Editing a minibinder against a Thermofilum 4VR protein

The target is a 4-vinyl reductase 4VR domain-containing protein from Thermofilum.

Target sequence: MTIREEARVRGLRPVHVFVASMLAEFRENGVLNFGILRAATEKTGAKIAEMLDEDTPRNLEGAVKFLAEALEVSKDFDVEKNGSILRLRVKSKLCRFCPKGVGGLELPGPLCPFPGLFKGFLEHSAGLKLAYPENFMYRDRDGYCNFLLEVIGTGSDASMKMFQRV

Starting binder: DPELAIRKVRILAIRPLEKILRREFGIDVSDQFSDYEDSDSTSEVIEAAEELESEVDNDFVKELLEIFLEFMRELKRLEEELKRLQQ

Computed backbone of the complex, before any changes:
Amino acid sequence: MTIREEARVRGLRPVHVFVASMLAEFRENGVLNFGILRAATEKTGAKIAEMLDEDTPRNLEGAVKFLAEALEVSKDFDVEKNGSILRLRVKSKLCRFCPKGVGGLELPGPLCPFPGLFKGFLEHSAGLKLAYPENFMYRDRDGYCNFLLEVIGTGSDASMKMFQRV
Amino acid sequence: DPELAIRKVRILAIRPLEKILRREFGIDVSDQFSDYEDSDSTSEVIEAAEELESEVDNDFVKELLEIFLEFMRELKRLEEELKRLQQ
Repeated sequence: MTIREEARVRGLRPVHVFVASMLAEFRENGVLNFGILRAATEKTGAKIAEMLDEDTPRNLEGAVKFLAEALEVSKDFDVEKNGSILRLRVKSKLCRFCPKGVGGLELPGPLCPFPGLFKGFLEHSAGLKLAYPENFMYRDRDGYCNFLLEVIGTGSDASMKMFQRV
Repeated sequence: DPELAIRKVRILAIRPLEKILRREFGIDVSDQFSDYEDSDSTSEVIEAAEELESEVDNDFVKELLEIFLEFMRELKRLEEELKRLQQ
């Protein structure tokens, strides 16, 4: 499927195409791996949290959806919290930032900007401490990419209020 | 080496732009984005992309080039800062 066909199906904007394609190129040339990408996108997520501070909803599920909508990550995006685990899902065929589906990456293994991006965003907008649990990135039978974030601590009264409302 | 890293990032940003333009829009830009491996070629890439943007009549391509230009201008600022700190 061509990028023009992917653009129509997924609703791609030029920024989606450029970012996904550049991530794919960096990976194929050995200058990027998933660990490095997570570290870089955590910093990006923190910066976005600073820019959007007062506009961010006061609950975790709302904050996640707010960021996903602001970046237009997909029309089919979902989040749920189960205990200390946040589970985020995006329909793989409708993901706008996928280095494989949009960027044409053929190397095996995950390369997704979202785990780091959302971790950095939530840590800074809500004052949370998050971790990547084991097997935090996988694709399920329904064709969704899933990524997990585990809440392992909080550091402020503001973060406690946001966490409690989820 | 920071200068080599900047040059590598520049090349690896140009490649996906060239692939997208050629494969999806039939635009061949190989003459505009000649192989530039020295530290001063970021300005030439910016000038080539600005000229190309003025010539194309496709809004998606124009927006793609604007995003590429934003990236290249930030890379140029980093290049200049690095030269200043090393001089």

All structures and binding outcomes here are predicted by computation, and none has been measured.

Q: On the binder's fourth helix, L64 rests against target P14 and F18, and F71 against target F18 and M22. What do L64M and F71M do together?

A: The candidate ranks worse than the starting design, which remains the baseline. M64 adds target V17, while M71 keeps only M22. Flexible methionines may fit this hydrophobic patch less snugly, though neither edit can be singled out.

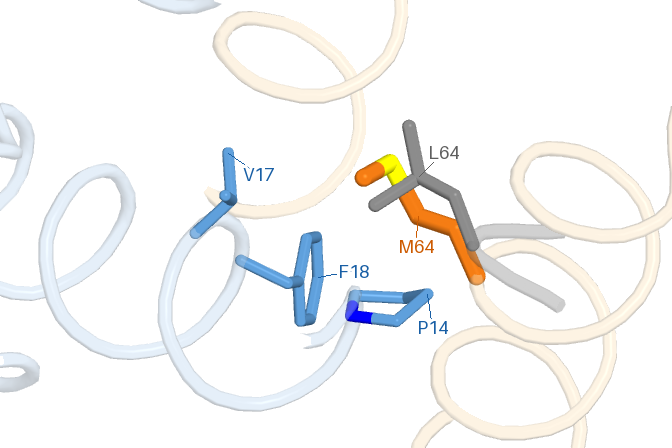
L64M beside target P14, V17 and F18, with the old side chain gray, the new one orange and target residues blue. In every panel, a dashed line is a polar contact in that particular model; the text goes by what most predictions agree on, which may be fewer bonds.

Q: Binder E24, on the first helix, touches target I3 and R4 and hydrogen-bonds to their backbone. How does E24D fare?

A: Predicted affinity is about the same, so the baseline stands. The shorter acid gives up some contact with R4 but keeps a hydrogen bond to each residue, which may be enough.

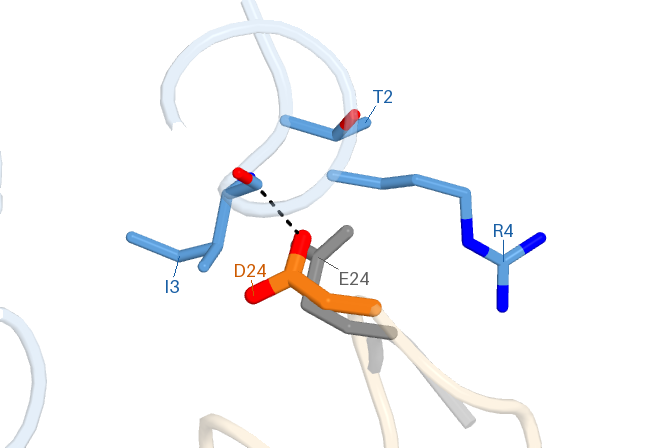
E24D near target T2, I3 and R4.

Q: Binder K19, on the first helix, forms a salt bridge with target E25, and F60, on the fourth, lies against target R13 and P14. What follows from K19R with F60W?

A: The pair outperforms the baseline in silico and is carried forward. R19 keeps the salt bridge and W60 also reaches target V17, although binder I67 loses target P14. The larger ring plausibly covers more hydrophobic surface, but arginine may contribute too.

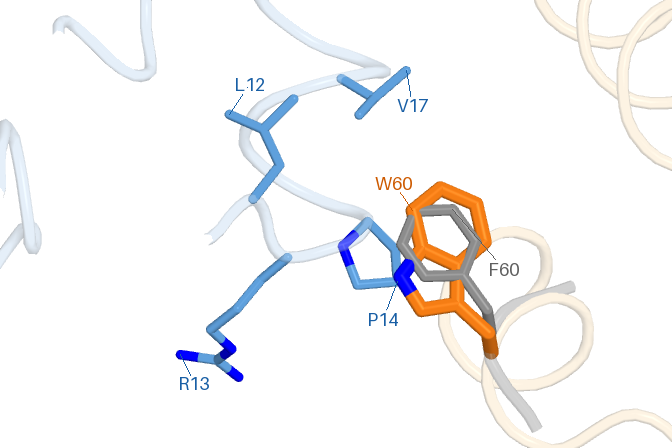
F60W with target L12, R13, P14 and V17.

Q: Binder L12, on the first helix, meets target E25, F26, N29 and V31, while F68, on the fourth, meets target F18. What is the effect of L12F and F68W?

A: Together they are expected to hurt, and both are dropped. Each ring keeps the old partners, but binder K8 loses target V31 and binder L64 loses target F18. The added bulk may displace neighbouring side chains.

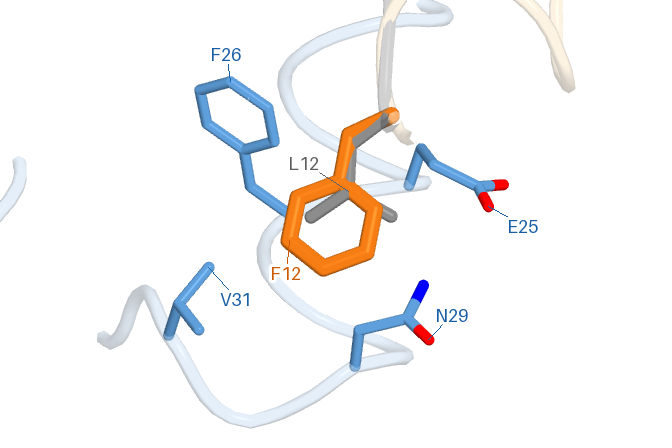
L12F among target E25, F26, N29 and V31.

Q: What happens when F71S removes the binder ring that covers target F18 and M22?

A: The ranking hardly moves, and F71 stays. Serine only grazes F18, while binder E24 gains contact with target R4. The ring appears less important than its contacts suggest.

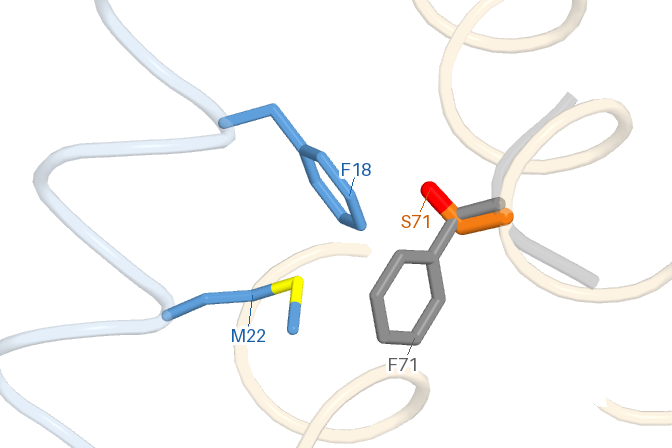
F71S beside target F18 and M22.

Q: Binder F25, on the first helix, leans on target R4, and F71 still covers target F18 and M22. How do F25I and F71E compare with the baseline?

A: Predicted affinity is far lower, and neither edit is kept. I25 has no lasting target contact and E71 just brushes F18, although binder P16 gains target M22 and binder I67 regains target P14. A charge beside a hydrophobic patch may be costly where a neutral serine is not, but F25I could also be responsible.

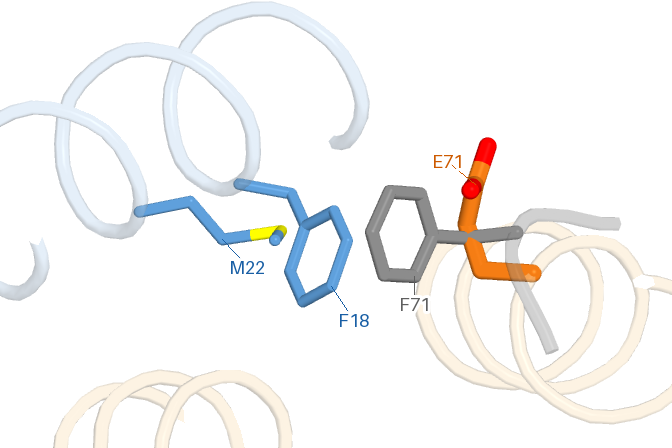
F71E beside target F18 and M22.

Q: Binder P16 sits within the first helix, against target S21 and E25. What does P16V do?

A: This edit is predicted to stabilize the complex and joins the baseline. Valine keeps both partners and adds target F18 and M22. Nearby, binder V9 gains target F26, binder A13 gains M22, and binder K8 hydrogen-bonds to the backbone of target N29. Binder L12 and R15 lose target V31 and E25, respectively. Valine probably fills the hydrophobic patch better, and it restores a backbone NH that may steady the helix.

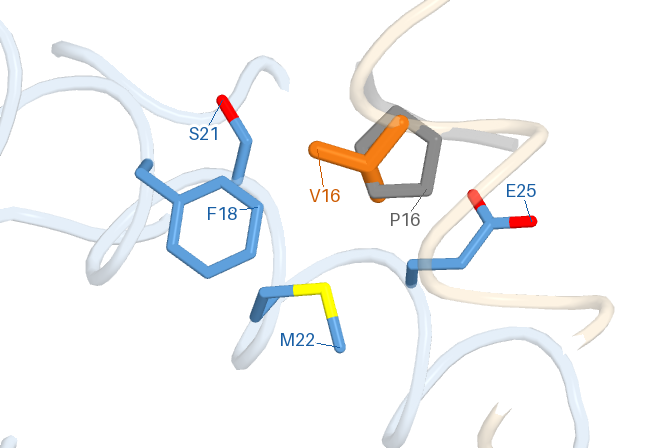
P16V with target F18, S21, M22 and E25.

Q: Binder F25 now only skims target R4, while F71 contacts target F18 and M22. What comes of adding a hydroxyl to each, with F25Y and F71Y?

A: The candidate ranks about level with the baseline, which is retained. Both tyrosines repeat the old contacts, suggesting that the hydroxyls fit but add little.

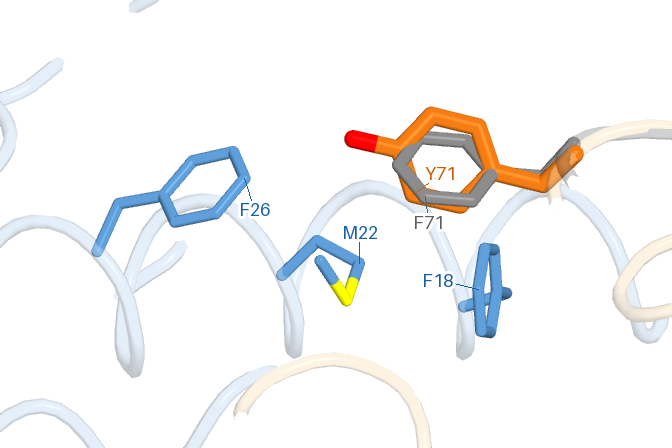
F71Y near target F18, M22 and F26.

Q: Binder V9, on the first helix, touches target F26. How does V9I fare?

A: It is expected to make little difference, so V9 remains. Isoleucine touches the same ring, and its extra carbon finds no new partner.

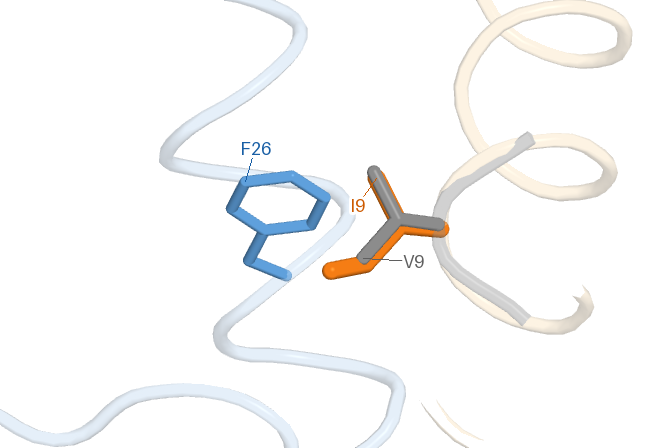
V9I beside target F26.

Q: Binder I20, on the first helix, sits against target V17, and F68 against target F18. What follows from I20F with F68I?

A: The candidate underperforms by a wide margin in silico and is discarded. Both positions keep their partners, but binder V16 and L64 lose target F18. Exchanging branched and aromatic shapes may disrupt the fit around that ring.

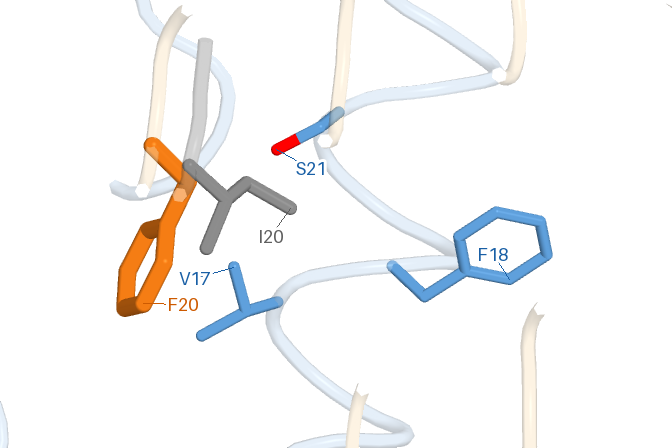
I20F with target V17, F18 and S21.

Q: Binder E63, on the fourth helix, forms a salt bridge with target R13 and touches P14, while F25 skims target R4. What do F25Y and E63M do?

A: Predicted affinity holds roughly steady, and the baseline is unchanged. Y25 still skims R4. M63 keeps P14 without the salt bridge, and binder L64 loses P14. The charge pair seems dispensable, perhaps because water competes for it.

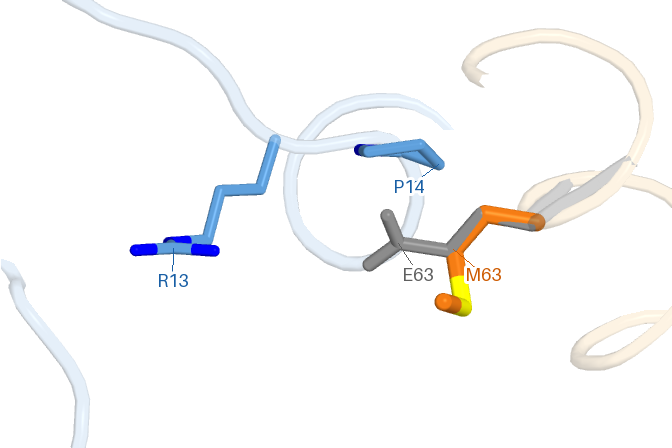
E63M beside target R13 and P14.

Q: Binder E24 touches target I3 and hydrogen-bonds with R4, and L64 contacts target P14 and F18. What is the effect of E24R with L64T?

A: The pair ranks about the same and is not adopted. R24 keeps I3 and its own backbone bond to R4, and adds target V17. T64 merely grazes P14, while binder I20 gains F18. A gain at one site could offset a loss at the other, or both edits could be neutral.

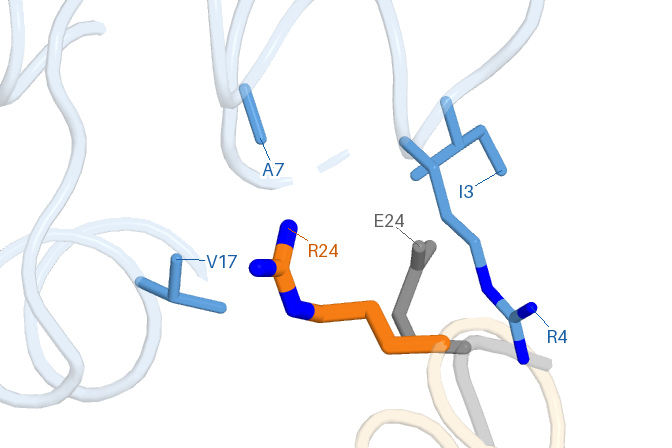
E24R with target I3, R4, A7 and V17.

Q: On the first helix, binder R23 hardly reaches target I3, while E24 touches it and hydrogen-bonds with target R4. How do R23M and E24Y fare?

A: Predicted affinity is higher, and this candidate becomes the baseline. M23 settles against I3, Y24 spans target I3, A7 and V17, and binder I20 gains target F18. Hydrophobic coverage seems to outweigh the lost hydrogen bonds, though each edit's share is unknown.

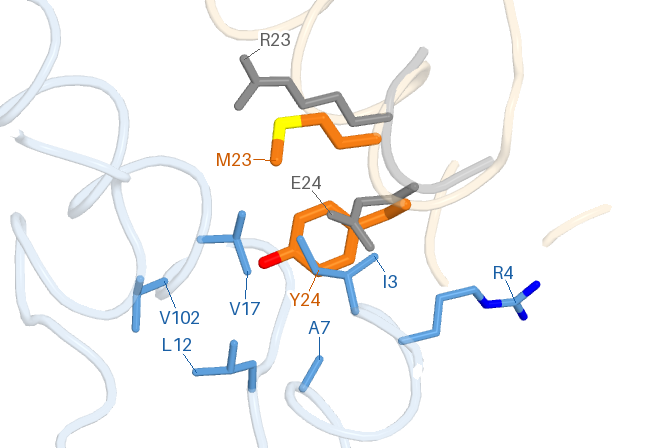
R23M and E24Y among target I3, R4, A7, L12, V17 and V102.

Q: Binder L12 now lies against target E25, F26 and N29, and F68 against target F18. What happens with L12R and F68W?

A: In silico the result is about even, so neither edit is kept. R12 holds the same partners and adds a salt bridge to E25, while W68 stays on F18. Binder R15 and R19 gain contacts around E25, but binder V9, A13 and I20 lose target F26, M22 and F18, respectively. These changes may cancel out.

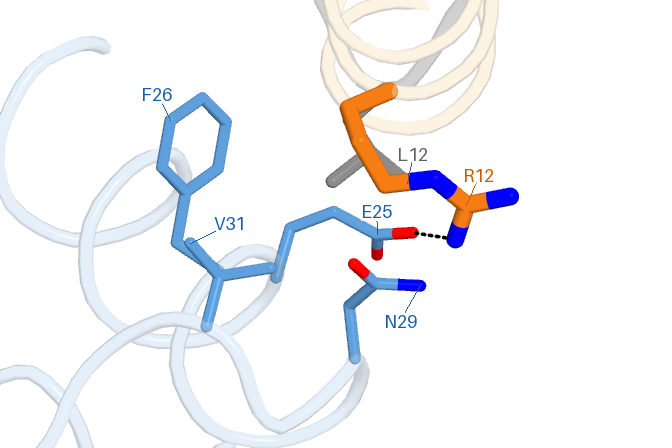
L12R among target E25, F26, N29 and V31.

Q: Binder F25 rests on target R4, and I67, on the fourth helix, on target P14, V15 and F18. What do F25Q and I67V do?

A: The complex is predicted to be about as stable, and the baseline stays. Q25 scarcely meets R4, and V67 loses P14. Binder W60 loses target R13, V17 and a hydrogen bond to the backbone of target L12, while binder I20 gains target S21. The contacts do not explain why these losses cost so little.

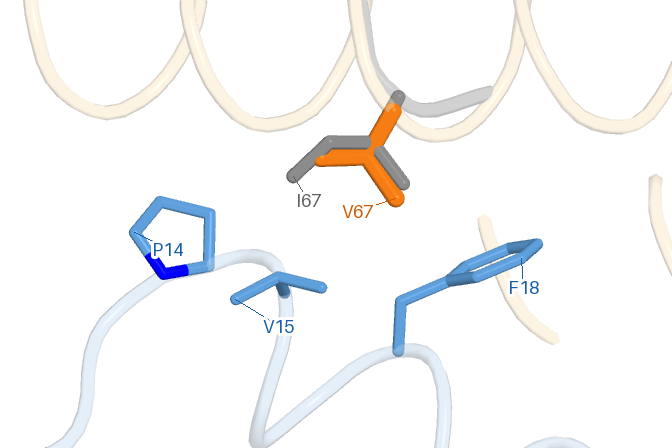
I67V beside target P14, V15 and F18.

The best design carries P16V, K19R, R23M, E24Y and F60W. It ranks far better than the start, and its interface is predicted with confidence.

Final binder: DPELAIRKVRILAIRVLERILRMYFGIDVSDQFSDYEDSDSTSEVIEAAEELESEVDNDWVKELLEIFLEFMRELKRLEEELKRLQQ

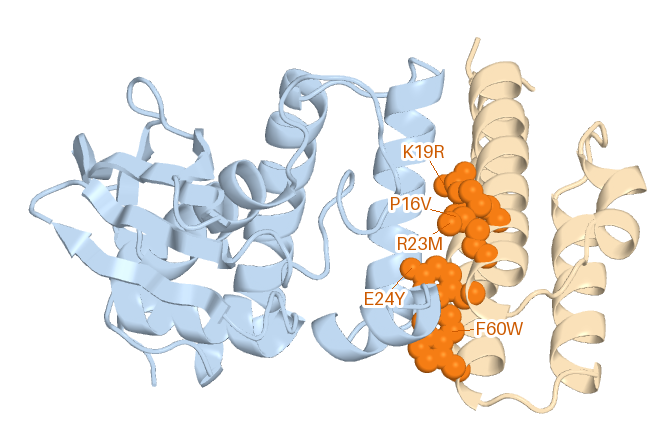
The final complex, with the target pale blue, the binder pale orange and side chains that differ from the start as orange spheres.

The predictions favor a binder whose first and fourth helices cover the target's hydrophobic surface at P14, V17, F18 and M22. A small branched residue at binder position 16 has the clearest support, since valine improves the ranking on its own. Methionine at 23 with tyrosine at 24 is favored for extending coverage over target I3 and A7. Also favored as a pair are tryptophan at 60, over target P14 and V17, and arginine at 19, opposite target E25.

Around target F18, the predictions favor keeping binder I20, L64 and F68, with L12 beside target F26. Binder positions 9, 25, 63, 67 and 71 tolerate some change. The combinations to avoid are I20F with F68I and F25I with F71E above all, followed by L12F with F68W and L64M with F71M. Their likely lesson is to preserve the fit around target F18 and keep negative charge away from it.